The starting design was a 124-residue nanobody modelled against a DUF4242 domain-containing protein from a Chloroflexota bacterium.

Target sequence: MNYYLAEMKLRVDAGSDLSWIRQVLDAACRRVDGASPGLKILSAVHIPDDGRLSCIVTAAGREDVQRLFDIALLPSARVLEVVDV

Starting nanobody: DVQLVESGGGLVHPGGSLRLSCAASGRTSSIQAMGWFRQAPGKDREFVAAIIWSIDFTYYADSVQGRFTISRDNDKNSVYLQMNSLKPEDTAVYYCAAYTSRGYFSPSGDYDYWGRGTQVTVSS

This is the structural model for those sequences.
Amino acid sequence: MNYYLAEMKLRVDAGSDLSWIRQVLDAACRRVDGASPGLKILSAVHIPDDGRLSCIVTAAGREDVQRLFDIALLPSARVLEVVDV
Amino acid sequence: DVQLVESGGGLVHPGGSLRLSCAASGRTSSIQAMGWFRQAPGKDREFVAAIIWSIDFTYYADSVQGRFTISRDNDKNSVYLQMNSLKPEDTAVYYCAAYTSRGYFSPSGDYDYWGRGTQVTVSS
């Protein structure tokens, strides 16, 4: 099981409720649970000044992370394999 | 080249229920998400509920959470809004909307196609 950093451009209005982002990611994870075991969102943060969403995800491979964002209808992400320090 | 037709609106007493339907036709295979919006006289149109087709993700405005349920019918390219415990402040024209674009989707964001609306009136 590997760790991934996923980053995407995701502009939101100031003061907007962003809880739907985590909810849609969790729903997408549940949809693929049988096909992609161990796929989990460890953390998700939105950086308002940059307009970016950054996630730490555990997954079997990079392709699983890309597919997760696709089925959640979220923007394309830059996905990098990372190591926990 | 997606057409949306709402139905099921009407007059109901407070506490009552209505079920709205939205039938999609045309290039319906391009639909990735659908939503319901409403507009009361003299007010801005506001988001009510949305569903992402592929994952059955549903999201609701705070004002309707727990009272309204969005659902879909895979066989008929239809989406529904079950409205329970209706209040006078739910009175509005309700619009169905479809998202067919590629890229970023937000439940309360911009949609590509809109229906003409159906009137819901909650009055004693």

Residues are numbered sequentially along each chain, not by an antibody scheme. The binder's CDR2 lay along a target helix, with I55, F57 and Y59 covering the stretch from target W20 to R31. Binder D56 formed a salt bridge with target R31, and binder Y59 hydrogen-bonded to target D17. Binder Q32, I52 and F105 gathered around target L73, while Y104, S106 and P107 of CDR3 met target W20.

All structures and changes in binding here came from a computational model, not from measurement. Each variant was built on the baseline, the best design up to that point.

## Variant 1: I55F and Y104T

In the model, I55F and Y104T together rendered the binder less sticky toward the target. F55 still lay against the helix but lost the backbone hydrogen bond to target R31. The short T104 kept target P75 while giving up L10 and W20, and binder Y59 lost its bond to target D17. Either mutation could have been responsible, and neither was kept.

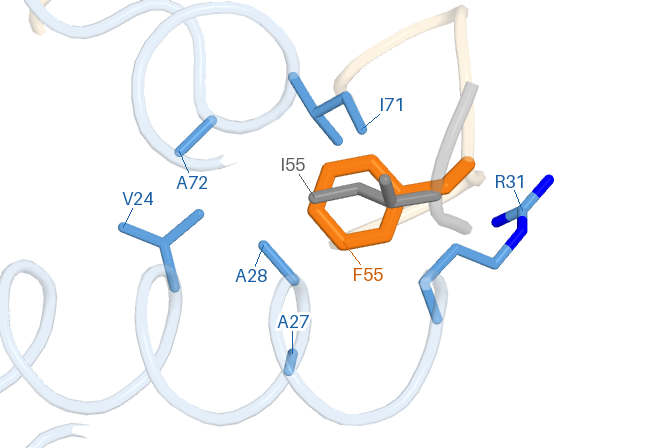
I55F is shown near target A27, A28, R31 and I71, with the old side chain gray, the new one orange and target residues blue. Throughout, dashed lines are the polar contacts of just the one model drawn; the text goes by what most predictions agree on, which may be fewer bonds.

## Variant 2: I55T

By the model's reckoning, the I55T variant was a weaker binder than the baseline. Isoleucine had rested against target A28, R31 and I71. Threonine added A27 but lost R31, including the backbone hydrogen bond. A smaller, polar side chain probably suited this largely nonpolar patch less well, and I55 stayed.

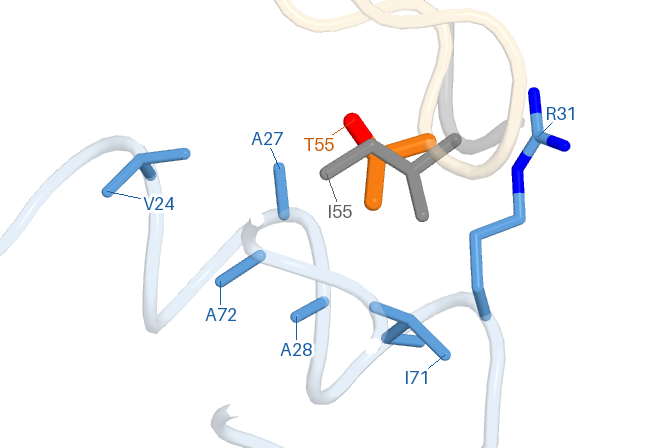
I55T is shown beside target A27, A28, R31 and I71.

## Variant 3: I52T

As for I52T, the binder was predicted to end up binding far worse. I52 had leaned on target L73, and with threonine the model found no reliable placement for the binder, leaving no new contacts to read. Hydrophobic cover for that leucine may have been important. I52 was retained.

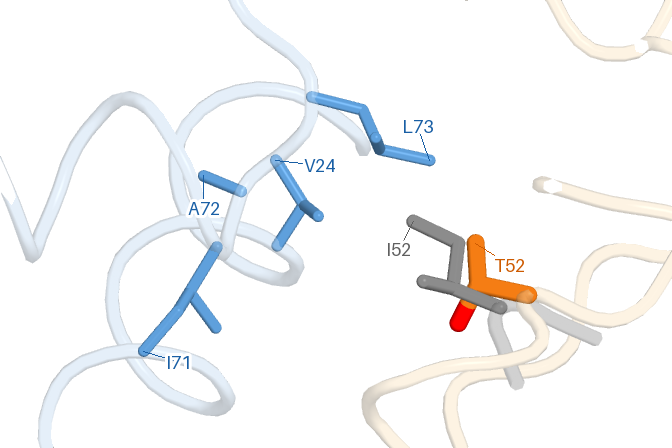
I52T is shown with target V24, I71, A72 and L73.

## Variant 4: F105V

F105V made the modelled binder less sticky and was dropped. Valine still touched target L73, but the hydrogen bond between their backbones disappeared. A side-chain mutation can disturb a main-chain bond by changing how a loop sits.

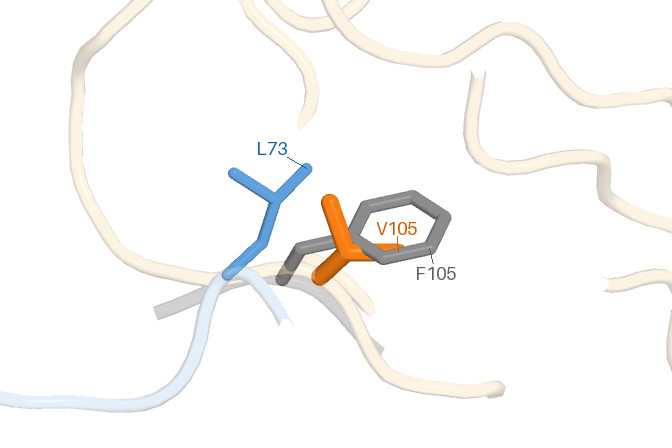
F105V is shown next to target L73.

## Variant 5: F57S

The model judged the F57S variant a far weaker binder than the baseline. The phenyl ring had spread across Q23, V24 and A27 on the target helix, whereas serine yielded no dependable complex. So small a side chain probably could not cover that surface, and F57 stayed.

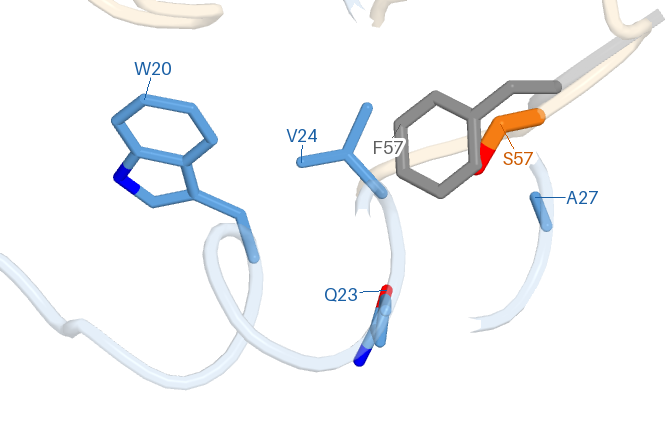
F57S is shown with target W20, Q23, V24 and A27.

## Variant 6: Y104M

With Y104M, the binder was expected to bind about as well as before. Methionine held on to target L10 and P75 but let go of W20, suggesting that an aromatic ring was dispensable here. Without a gain, the baseline stood.

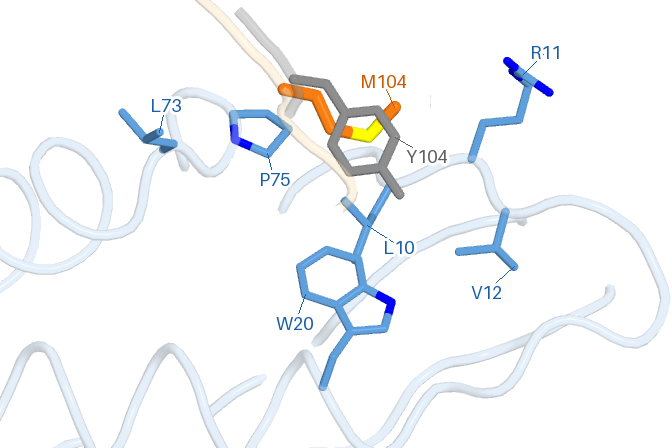
Y104M is shown among target L10, R11, W20 and P75.

## Variant 7: F105I

In the prediction, F105I left the binder less sticky. Isoleucine preserved both the packing and the backbone bond with target L73, although binder Y59 lost touch with target D17 and Q23. That backbone bond therefore could not explain both results at position 105. More likely, the flat ring fitted better than either β-branched side chain, and F105 remained.

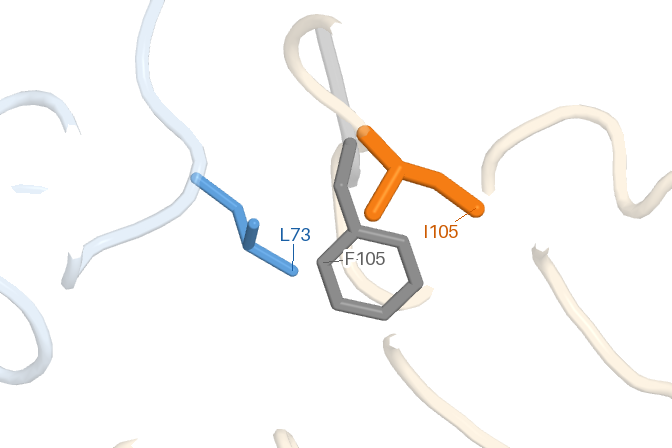
F105I is shown beside target L73.

## Variant 8: S106N and P107L

The variant carrying S106N and P107L was computed to be a weaker binder than the baseline. Both original residues had contacted target W20. L107 still did, but N106 only grazed target D13. Losing proline's rigidity may have mattered, though the two effects could not be separated. Both mutations were discarded.

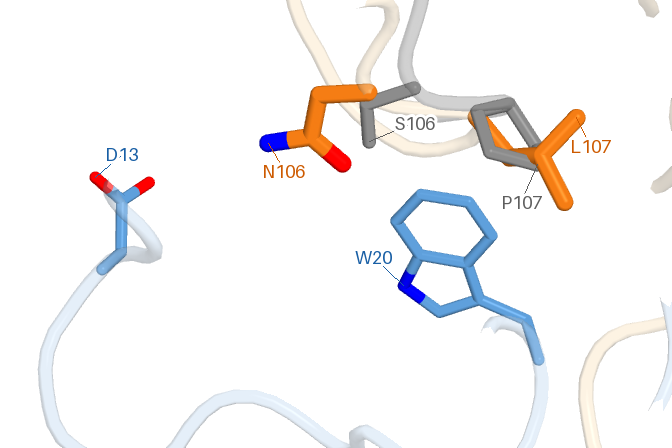
S106N and P107L are shown with target D13 and W20.

## Variant 9: F57L

As for F57L, predicted binding ended up far worse. Leucine is hydrophobic too, yet without the ring against target Q23, V24 and A27, the binder could not be placed with confidence. Hydrophobicity alone was apparently insufficient, and the baseline kept F57.

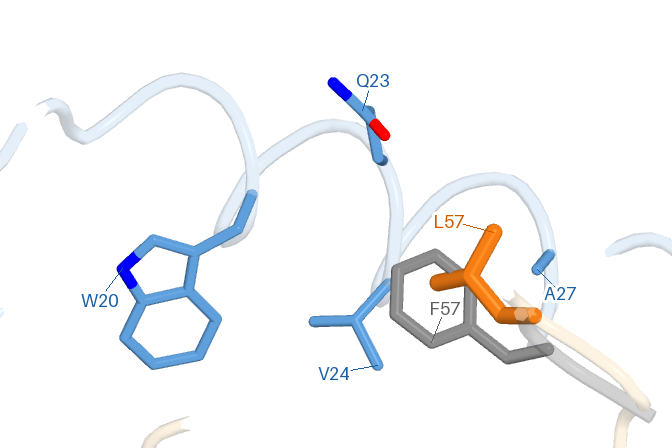
F57L is shown against target W20, Q23, V24 and A27.

## Variant 10: A33F and F57V

Together, A33F and F57V rendered the binder far less sticky in the model, and no trustworthy structure emerged. A33 in CDR1 had only brushed target L73, and a bulky ring there may have caused crowding. Removing F57 from the target helix could also have sufficed, given the earlier variants. Neither mutation went forward.

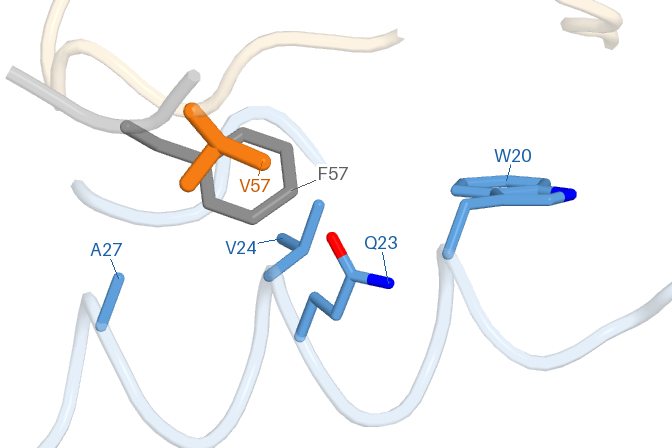
F57V is shown near target W20, Q23, V24 and A27.

## Variant 11: Y104W

By the model's estimate, the Y104W variant was about as good a binder as the baseline. Tryptophan kept target L10, W20 and P75 and also reached R11, V12 and L74. Touching more surface brought no predicted advantage, so the mutation was not adopted.

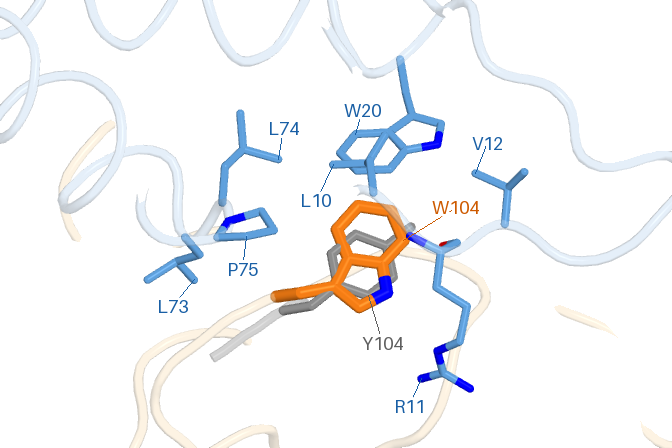
Y104W is shown among target L10, R11, V12, W20, L74 and P75.

## Variant 12: F57E

With F57E, the binder ended up binding worse in the model. Glutamate gave up target V24 but hydrogen-bonded to Q23 and formed a salt bridge with R30. These polar contacts may explain why the penalty was milder than with serine or leucine, but they apparently could not replace the ring. F57 stayed.

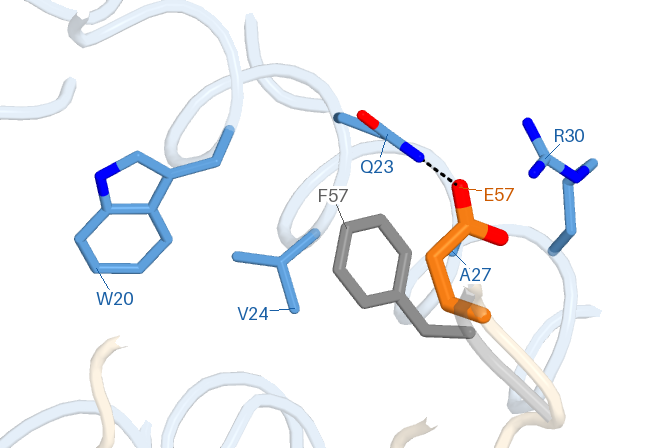
F57E is shown with target Q23, V24, A27 and R30.

## Variant 13: Q32I

Q32I was predicted to make the binder less sticky and was set aside. Glutamine and isoleucine at this CDR1 position both rested on target L73, so the contacts did not explain the loss.

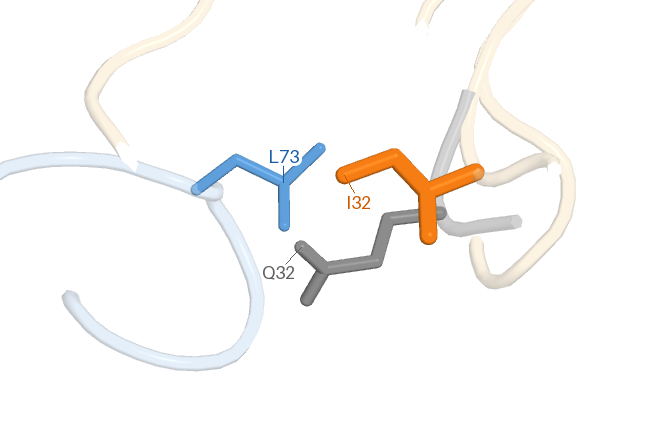
Q32I is shown next to target L73.

## Variant 14: S106T

The model reckoned the S106T variant a stronger binder than the baseline. Serine had touched target W20, whereas threonine made no consistent target contact. Binder P107 also left that tryptophan, and binder Y59 lost target D17 and Q23. The contacts did not account for the gain, though the added methyl group might have influenced the shape of CDR3. This variant became the baseline.

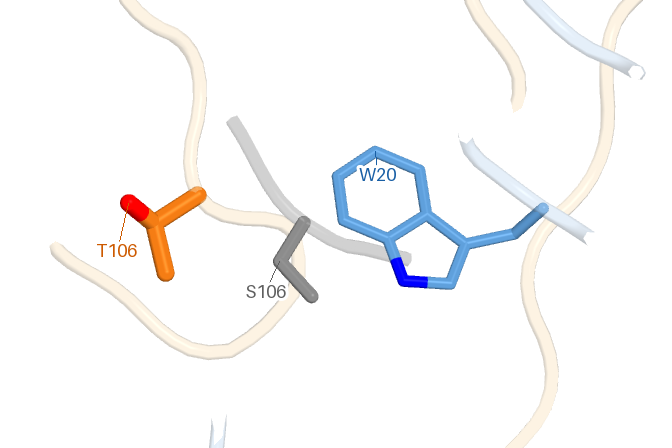
S106T is shown beside target W20.

## Variant 15: S54D and Y59R

As for S54D and Y59R, added on top of S106T, the binder was predicted to bind better. In the baseline, Y59 had touched only target W20. Arginine kept that contact, formed a salt bridge with target D17 and hydrogen-bonded to target S19 and Q23. Its long stem can lie against a ring while its charged tip reaches polar partners. D54 retained serine's backbone bond to target R31 and placed a negative charge near that arginine.

Elsewhere, binder D56 and T58 gained backbone hydrogen bonds to target R30 and Q23, respectively, and binder T106 settled against target W20. Neither mutation was tried alone, so the credit belonged to the pair, and both entered the baseline.

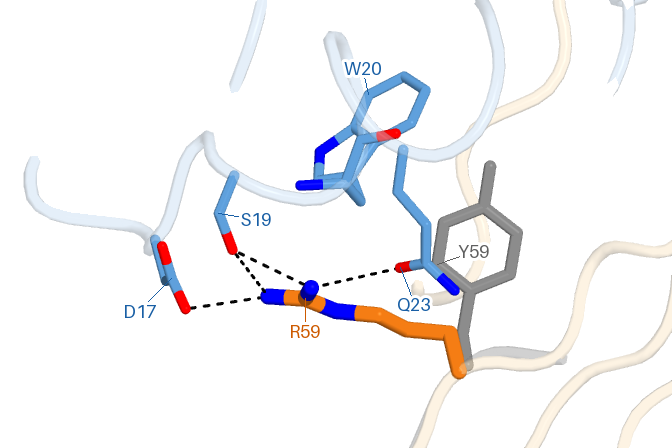
Y59R is shown with target D17, S19, W20 and Q23, with the old binder laid onto the new pose.

## Variant 16: Y104Q

In the model, Y104Q rendered the binder stickier toward the target. In this baseline, tyrosine lay against target L10 and P75 and hydrogen-bonded to the backbone of target R11. Glutamine preserved all of this and added packing against R11. Since methionine and tryptophan had been neutral in the starting design, a slender side chain with a polar tip may have fitted this loop better. The mutation was kept.

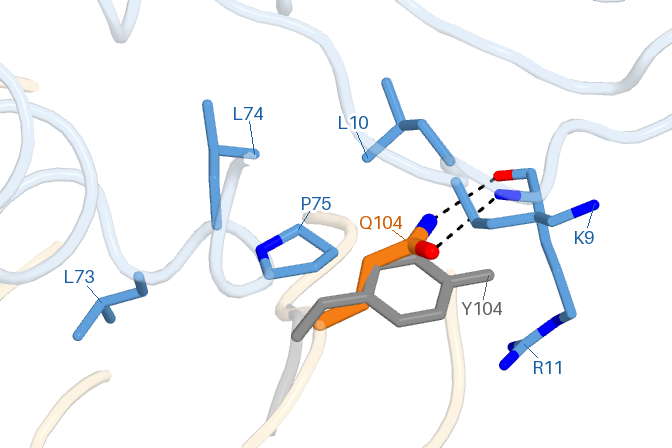
Y104Q is shown among target K9, L10, R11 and P75.

## The final design and what the target favored

The best design carried S54D, Y59R, Y104Q and S106T. It had a confidently modelled interface and was predicted to bind far better than the start.

Final nanobody: DVQLVESGGGLVHPGGSLRLSCAASGRTSSIQAMGWFRQAPGKDREFVAAIIWDIDFTRYADSVQGRFTISRDNDKNSVYLQMNSLKPEDTAVYYCAAYTSRGQFTPSGDYDYWGRGTQVTVSS

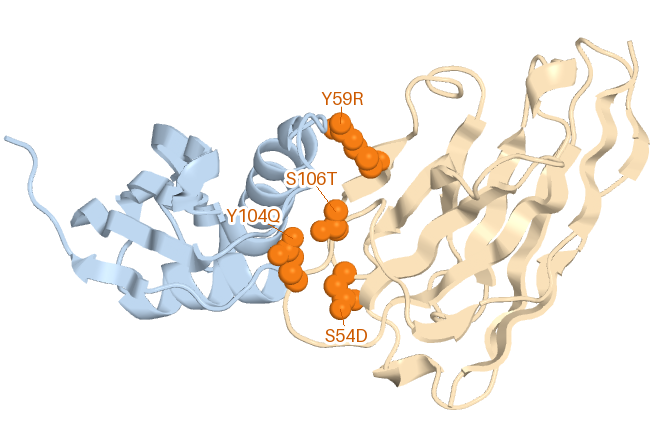
The final complex is shown with the target pale blue, the binder pale orange and the side chains of S54D, Y59R, Y104Q and S106T as orange spheres.

The predictions favored a hydrophobic center, with binder I55 and the ring of F57 on the target helix, and binder I52 and the ring of F105 around target L73. Beside them, binder Q32 did better than isoleucine.

At the edges they favored polar side chains: binder R59 facing target D17, S19 and Q23, paired with binder D54 near target R31; binder Q104 at the backbone of target R11; and binder T106, next to the retained P107, by target W20.

The changes most to avoid were replacing binder F57, even with leucine, and putting threonine at binder position 52. The predictions also disfavored threonine at 55 and β-branched residues at 105, and gave no reward for extra bulk at 104.